# A minibinder against a Bacteroidota peroxiredoxin

The target was a peroxiredoxin from Bacteroidota, a member of a family of enzymes that reduce peroxides. The sequence used may represent just one domain of the protein.

Target sequence: MKLSLYQQAPDFSTTDVYGASINLKNLRGKKVYLAFERNAGCPVCNLRMHTLLKQAEHFKKNNITVLMVYESSTEKMKEYLGRNDYPFHFIADPENALYQAYYIEQSLGKALRSLFNGIVSKVTQGKRLFKKPMKQDGHASTIPSEFVIGEDGKLANIHYGRYIGDHLPIDAIL

Starting minibinder, 68 residues: GLSKREILMIVYILITAIIAILERIVEERKERSDDHDDDDVEEPIEPLESLIEVLEDFRAEFRKELAQ

Predicted structure:
Amino acid sequence: MKLSLYQQAPDFSTTDVYGASINLKNLRGKKVYLAFERNAGCPVCNLRMHTLLKQAEHFKKNNITVLMVYESSTEKMKEYLGRNDYPFHFIADPENALYQAYYIEQSLGKALRSLFNGIVSKVTQGKRLFKKPMKQDGHASTIPSEFVIGEDGKLANIHYGRYIGDHLPIDAIL
Amino acid sequence: GLSKREILMIVYILITAIIAILERIVEERKERSDDHDDDDVEEPIEPLESLIEVLEDFRAEFRKELAQ
């Protein structure tokens, strides 16, 4: 059952792609932006990541920790990110454990709906932003979703995407 | 009405036909680009290649669903 506003965000403890320990309970006192993307080779996801990068100073000023979850393996994520100094935590979840805990949808219908909602333009833009060519490896039907977790650990904002590329505006995160 | 499998098959066939048409259009635009010696207005190729990639990605998922 999809998550609801003001409930406790499902807890988790993991290691990000570069070895940093992530424990959601240890992030109390900070707002957390938790994004579930598709895979490292997805151009729409790459466009979103770069859009978020442009806002990195605003996230820092507002004491927001950014967690980006991908379906790709750790190895694929390292290929995607390179030797990265990104101000975000990138989490590889190829077994979809976090996807299941947050009820992230796989929907062919919503994926097809993306064709009427600008996916071609977003794919074109996102492809130009890759450091090197990347092949997609996740599920084509995974629909990205985004969560804002308040300083008390409760869900302050929830956005289950209606199609691929349906993302929260930045001001809804800040 | 149509069964889920029949709908998936129809969508798979339609996507395949659309990809074939788009590939022909891209091929034709590449041929025209190769024949021009000046800076004429180019017909866009990149958005069509992006659409083909999206459709190929979706087609692969439909194929997986049909194989179940």

The site was a helical stretch of the target from Leu108 to Arg128, largely hydrophobic but ending in basic residues, together with nearby loop residues including Arg38, Ala140, Ser141 and Ile164. All structures and binding outcomes here were computed, and none was measured.

The starting binder met the site with its third helix. Its Leu51, Val54, Leu55, Phe58 and Phe62 covered the hydrophobic surface. Its Glu46, Glu53 and Asp57 formed salt bridges with the target's Arg128, Lys127 and Arg38, respectively, while its Ser50 and Glu61 hydrogen-bonded to the target's Thr124 and Ser141. Every edit was made to the binder, and each mutant was built from and compared with the best design so far.

## Helix 3 at the target's Leu112 and Ser141

With isoleucine in place of Glu61, the modelled complex seemed more loosely bound. The glutamate had rested against the target's Leu108 and Ala140 and hydrogen-bonded to Ser141. Isoleucine touched all three but could not form the bond, which may explain the loss. The binder's Phe58 also lost contact with target Ile164, and its Phe62 with target Leu112. Glu61 was kept.

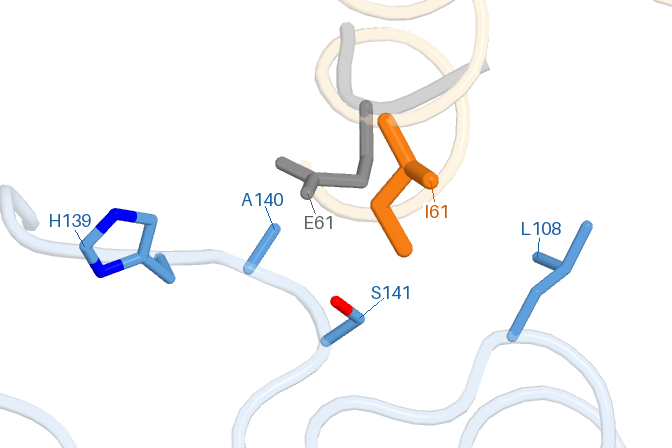
Isoleucine in place of Glu61 near target Leu108, Ala140 and Ser141, with the old side chain gray, the new one orange and target residues blue. Each close-up shows one of several predicted models, with close polar atoms joined by dashes; the description keeps to bonds found in a majority of the models.

For tyrosine in place of Phe58, the predicted verdict was a loss. Phenylalanine had nestled among the target's Ala111, Leu112, Leu115 and Ile164. Tyrosine added hydrogen bonds to target Ser114 and the Ala111 backbone but no longer reached Ile164. The new bonds apparently did not repay the cost of fitting a hydroxyl into a greasy pocket, and the edit was dropped.

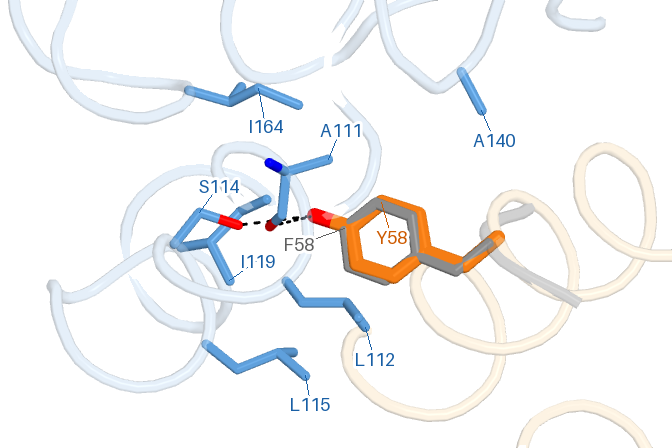
Tyrosine in place of Phe58, with target Ala111, Leu112, Ser114, Leu115 and Ile164.

The binder with asparagine in place of Glu43 and isoleucine in place of Phe62 was predicted to outbind the best design so far. Position 43, in a binder loop, had no lasting contact with the target before or after. Ile62 kept the ring's contact with target Leu108 and gave up Leu112. Elsewhere, binder Asp57 traded its contacts with target Arg38 and Ala140 for a hydrogen bond to Gln136, and binder Ser50 lost its packing against target Thr124. These shifts did not clearly explain the gain, and neither edit could be credited alone. Both were carried forward.

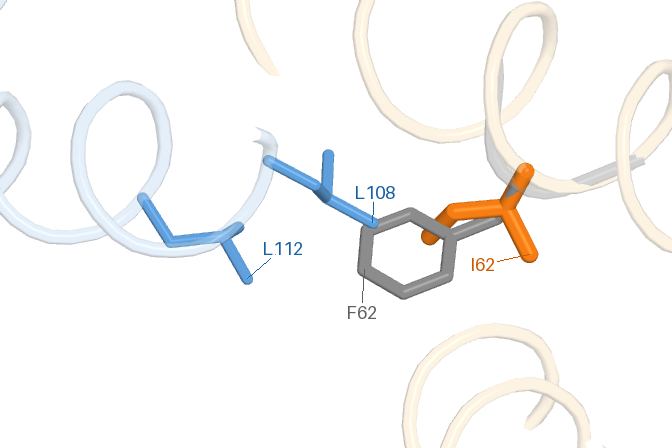
Isoleucine in place of Phe62, with target Leu108 and Leu112.

Predicted affinity for the mutant with arginine in place of Glu65 was improved. The glutamate had made no stable contact, whereas arginine hydrogen-bonded to the target's Ser141. Its longer side chain, tipped with hydrogen-bond donors, probably brought that loop within reach. Arg65 was carried forward.

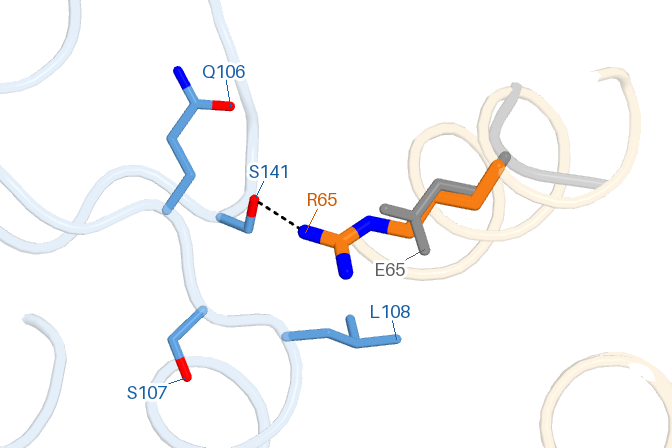
Arginine in place of Glu65, with target Gln106, Ser107, Leu108 and Ser141.

## Helix 3 at the target's Val120

With tyrosine in place of Pro47, computed affinity turned out essentially unchanged. Proline had only grazed the target's Val120 and Thr124, and tyrosine settled against Val120. Extra contact at this edge of the site seemed to count for little, and Pro47 stayed.

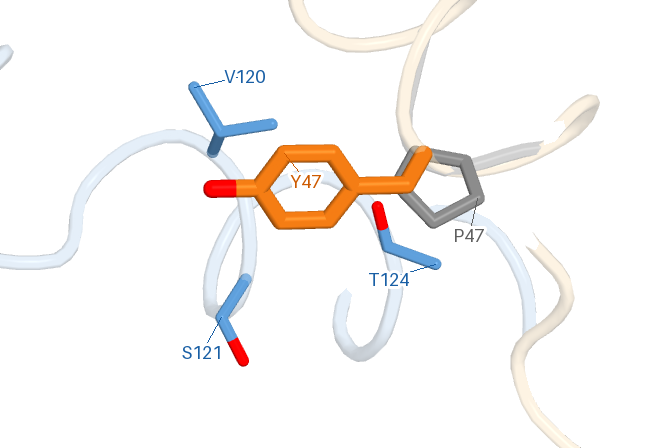
Tyrosine in place of Pro47, with target Val120, Ser121 and Thr124.

With lysine in place of Leu51, the modelled complex seemed far more loosely bound. Leucine had lain against the target's Val120, but the mutant could not be placed reliably, so its contacts were unknown. A charge was probably costly on this nonpolar surface. The edit was discarded.

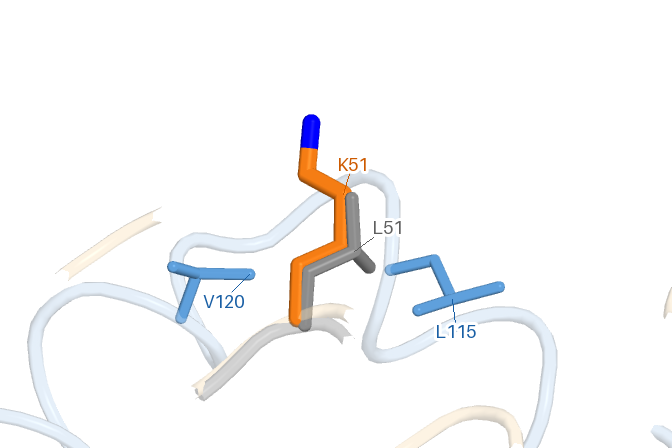
Lysine in place of Leu51, with target Leu115 and Val120.

## The hydrophobic patch and its polar borders

For arginine in place of Phe58, the predicted verdict was a heavy loss. The ring had occupied the pocket formed by target Ala111, Leu112, Leu115 and Ile164, and with arginine no dependable binding arrangement emerged. Those residues offer nothing to balance a buried charge, a likely reason for the result. Phe58 remained.

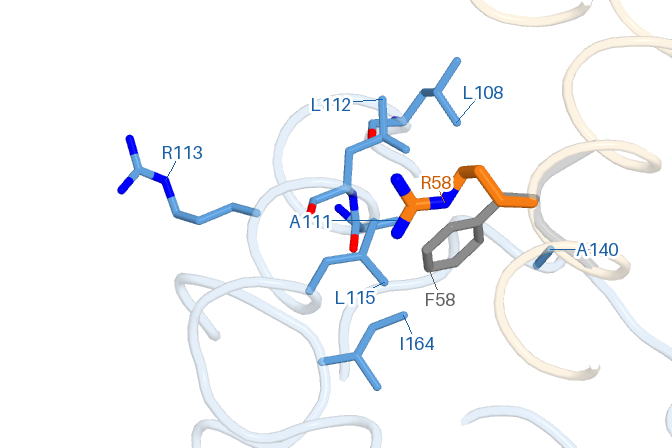
Arginine in place of Phe58, laid onto the earlier design's pose, with target Ala111, Leu112, Leu115 and Ile164.

The binder with tyrosine in place of Glu61 was predicted to fall far short of the best design so far. There, the glutamate sat against target Ala140 and Ser141 and hydrogen-bonded to the serine. The mutant's position on the target was uncertain, perhaps because a bulky ring could not fit beside this loop. It was set aside.

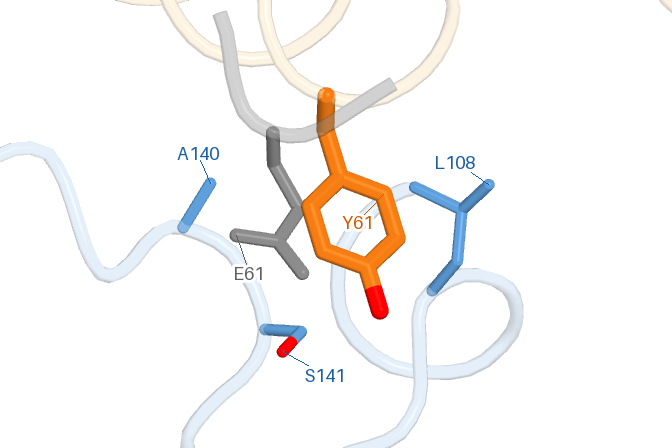
Tyrosine in place of Glu61, with target Leu108, Ala140 and Ser141.

Predicted affinity for alanine in place of Glu53 together with isoleucine in place of Phe58 was compromised. Alanine gave up the salt bridge to target Lys127 and only brushed that residue. Isoleucine held on to target Leu112 and Leu115 but missed Ala111 and Ile164, and binder Glu61 slipped off target Ala140. The lost charge pair, the emptier pocket or both could have been responsible. Neither edit was kept.

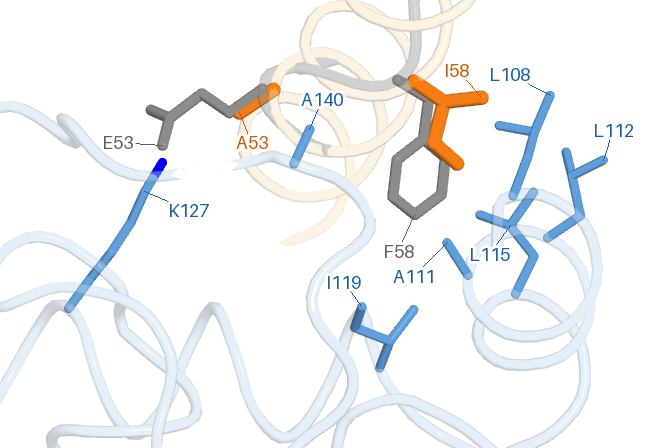
Isoleucine in place of Phe58 and alanine in place of Glu53, with target Ala111, Leu112, Leu115 and Lys127.

With phenylalanine in place of Arg65, computed affinity turned out lower. The hydrogen bond to target Ser141 disappeared, and the ring found no lasting partner. Binder Glu61 picked up contact with target His139 and a hydrogen bond to the Ala140 backbone, apparently too little to compensate. Arg65 stayed.

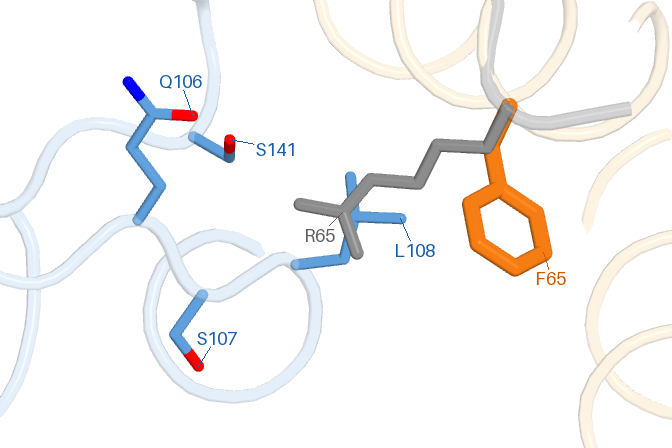
Phenylalanine in place of Arg65, with target Gln106, Ser107, Leu108 and Ser141.

With leucine in place of Glu53 and tyrosine in place of Glu61, the modelled complex seemed much more loosely bound. The edits removed the glutamates that had bonded to target Lys127 and Ser141, and no trustworthy placement was found. Tyr61 had already caused a large loss alone, so the effect of Leu53 could not be read. Both were dropped.

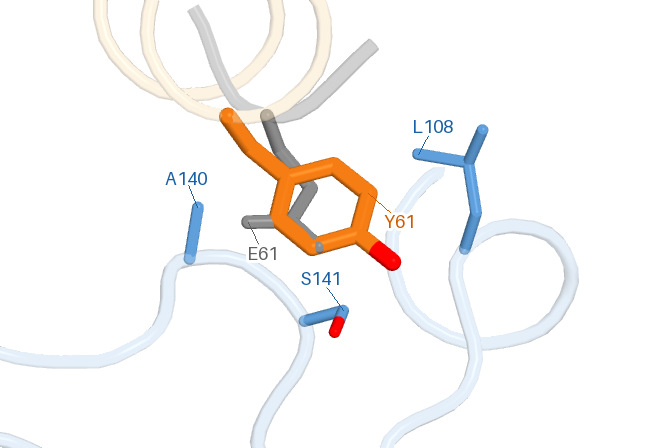
Tyrosine in place of Glu61 in the double mutant, with target Leu108, Ala140 and Ser141.

For phenylalanine in place of Leu55, the predicted verdict was a large loss. Both side chains lay against target Leu115, but in the mutant binder Val54 parted from target Val123, and binder Phe58 from target Ile164. The larger ring may have propped the helix away from the surface, loosening its neighbours while preserving its own contact. Leu55 was retained.

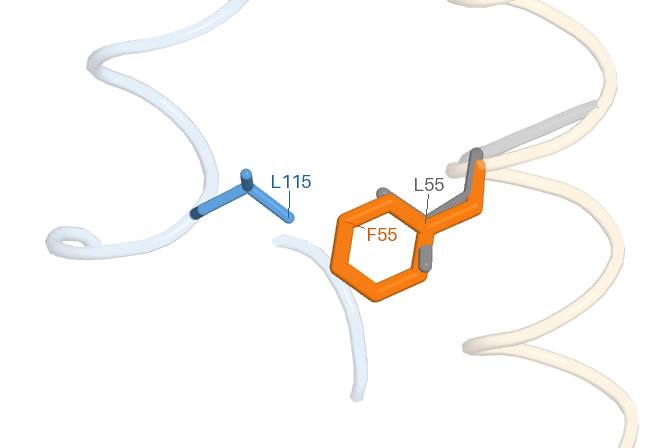
Phenylalanine in place of Leu55, with target Leu115.

The binder with valine in place of Glu61 was predicted to underperform the best design so far by a wide margin. Valine touched target Leu108 and Ala140 but lost Ser141. Binder Arg65 also lost its bond to that serine and leaned on Leu108 instead, while binder Val54 and Phe58 came away from target Val123 and Ile164. Like isoleucine, valine is nonpolar and branches close to the backbone, which may suit neither the target's loop nor the binder's helix. The edit was dropped.

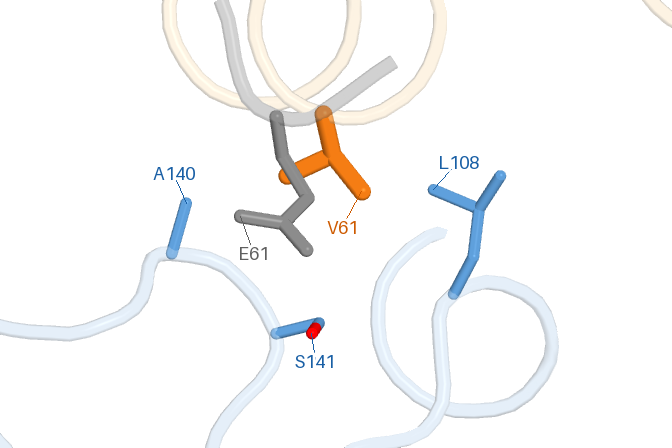
Valine in place of Glu61, with target Leu108, Ala140 and Ser141.

## Helix 1 and the target's loops

Predicted affinity for leucine in place of Ile15 together with glutamate in place of Arg65 was weakened. In helix 1, Leu15 lost the isoleucine's faint contact with target Leu112. Glu65 made no bond to target Ser141, and binder Phe58 lost target Ile164. Undoing the earlier gain at position 65 probably contributed, although the leucine's share was unknown. Neither edit was kept.

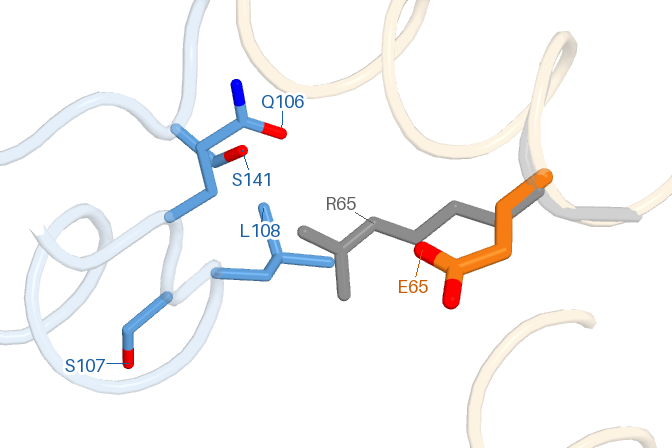
Glutamate in place of Arg65, with target Gln106, Ser107, Leu108 and Ser141.

With glutamine in place of Ile15, computed affinity turned out lower. Both residues merely skimmed target Leu112, so the contacts did not explain the result. A polar side chain might have disturbed the binder's own packing. Ile15 stayed.

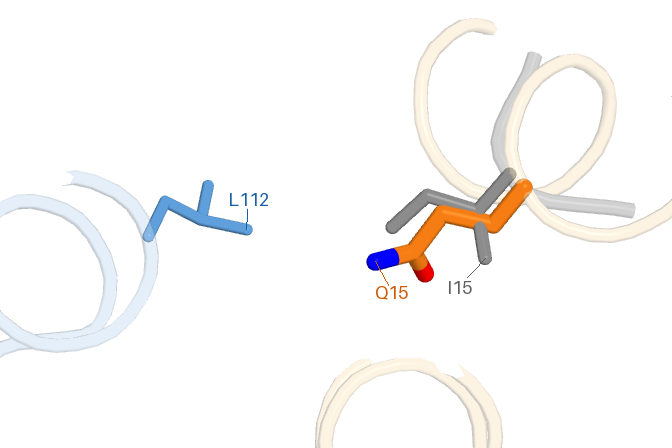
Glutamine in place of Ile15, with target Leu112.

With leucine in place of Asp57, the modelled complex seemed more tightly bound. The aspartate, which had already lost its salt bridge to target Arg38, rested on target Ala140. Leucine did the same, and binder Arg65 gained contact with target Leu108. A nonpolar side chain plausibly suited the alanine better than an unpaired charge did. Leu57 was carried forward.

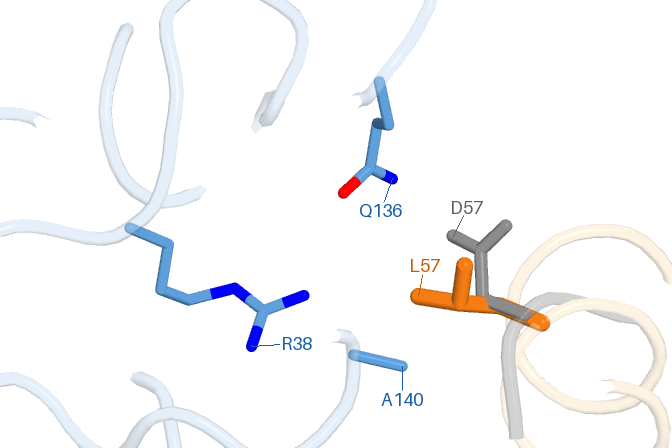
Leucine in place of Asp57, with target Arg38, Gln136 and Ala140.

## The rim from target Val120 to Arg128

For tyrosine in place of Pro47 with aspartate in place of Glu53, the predicted verdict was neutral. Tyrosine turned proline's glancing contacts into packing against target Val120 and Ser121. The shorter aspartate kept the salt bridge to target Lys127 but no longer lay along it. Binder Ser50 and Leu57 gained packing with target Thr124 and Gln136, and the backbone of binder Val41 hydrogen-bonded to target Arg128. The added contacts brought no net benefit, and neither edit was adopted.

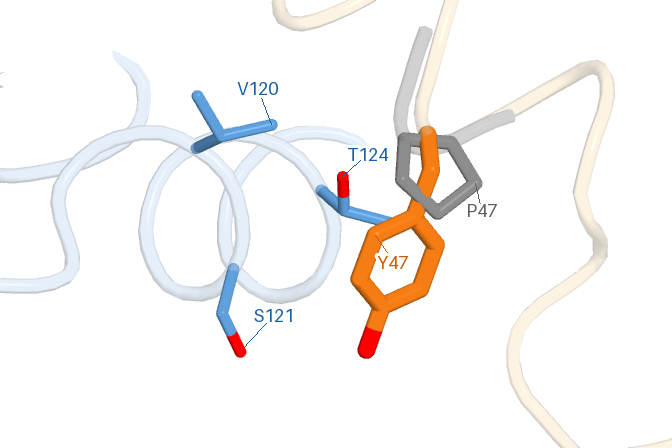
Tyrosine in place of Pro47 in the Asp53 mutant, with target Val120, Ser121 and Thr124.

The binder with methionine in place of Ile25 and tyrosine in place of Pro47 was predicted to roughly match the best design so far. Neither side chain at position 25, in helix 1, engaged the target consistently. Tyrosine again lay more fully on target Val120 than proline had, and binder Ser50 regained packing with target Thr124. This fitted the earlier indifference to Tyr47, and both edits were left out.

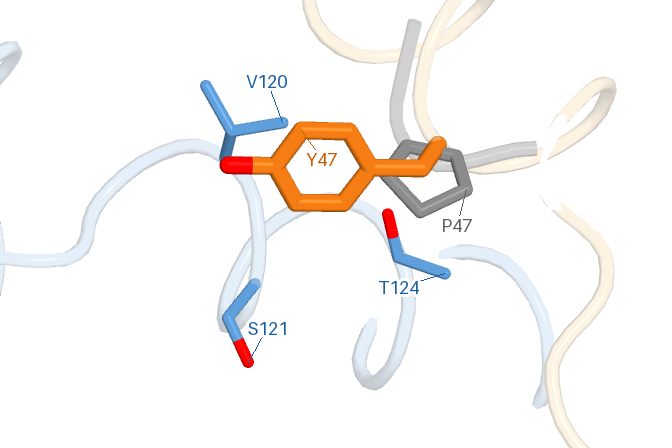
Tyrosine in place of Pro47 in the Met25 mutant, with target Val120, Ser121 and Thr124.

## The whole interface

The best design overall carried asparagine in place of Glu43, leucine in place of Asp57, isoleucine in place of Phe62 and arginine in place of Glu65. It was predicted to bind far better than the starting design, and its interface was modelled with confidence.

Final sequence: GLSKREILMIVYILITAIIAILERIVEERKERSDDHDDDDVENPIEPLESLIEVLELFRAEIRKRLAQ

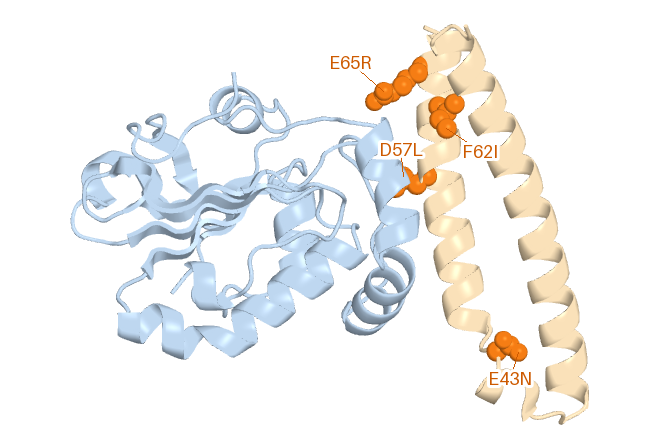
The whole final complex, with the target pale blue, the binder pale orange and the side chains that differ from the start as orange spheres.

The predictions favored a closely fitted hydrophobic face on the binder's third helix. Phenylalanine at 58 filled the target's Ala111, Leu112, Leu115 and Ile164 pocket, leucines at 51 and 55 covered target Val120 and Leu115, and leucine at 57 met target Ala140. Isoleucine at 62 rested on target Leu108, although its benefit was never separated from that of binder Asn43.

Beside the target's Ser141 loop, they favored long polar side chains: arginine at 65 and glutamate at 61. Glu61 outdid every replacement tried, though in the final model it only touched target Ala140, and Arg65 held the hydrogen bond to Ser141. Binder Glu46 and Glu53 paired with target Arg128 and Lys127, and binder Ser50 and Val54 stayed in contact, but none of these four was tested alone.

The changes to avoid, by these predictions, were a positive charge at binder position 51 or 58, a hydroxyl or a smaller branched side chain at 58, an aromatic ring at 55, 61 or 65, a branched nonpolar residue at 61, and glutamine at 15. Extra bulk at 47 added contact without improving predicted binding.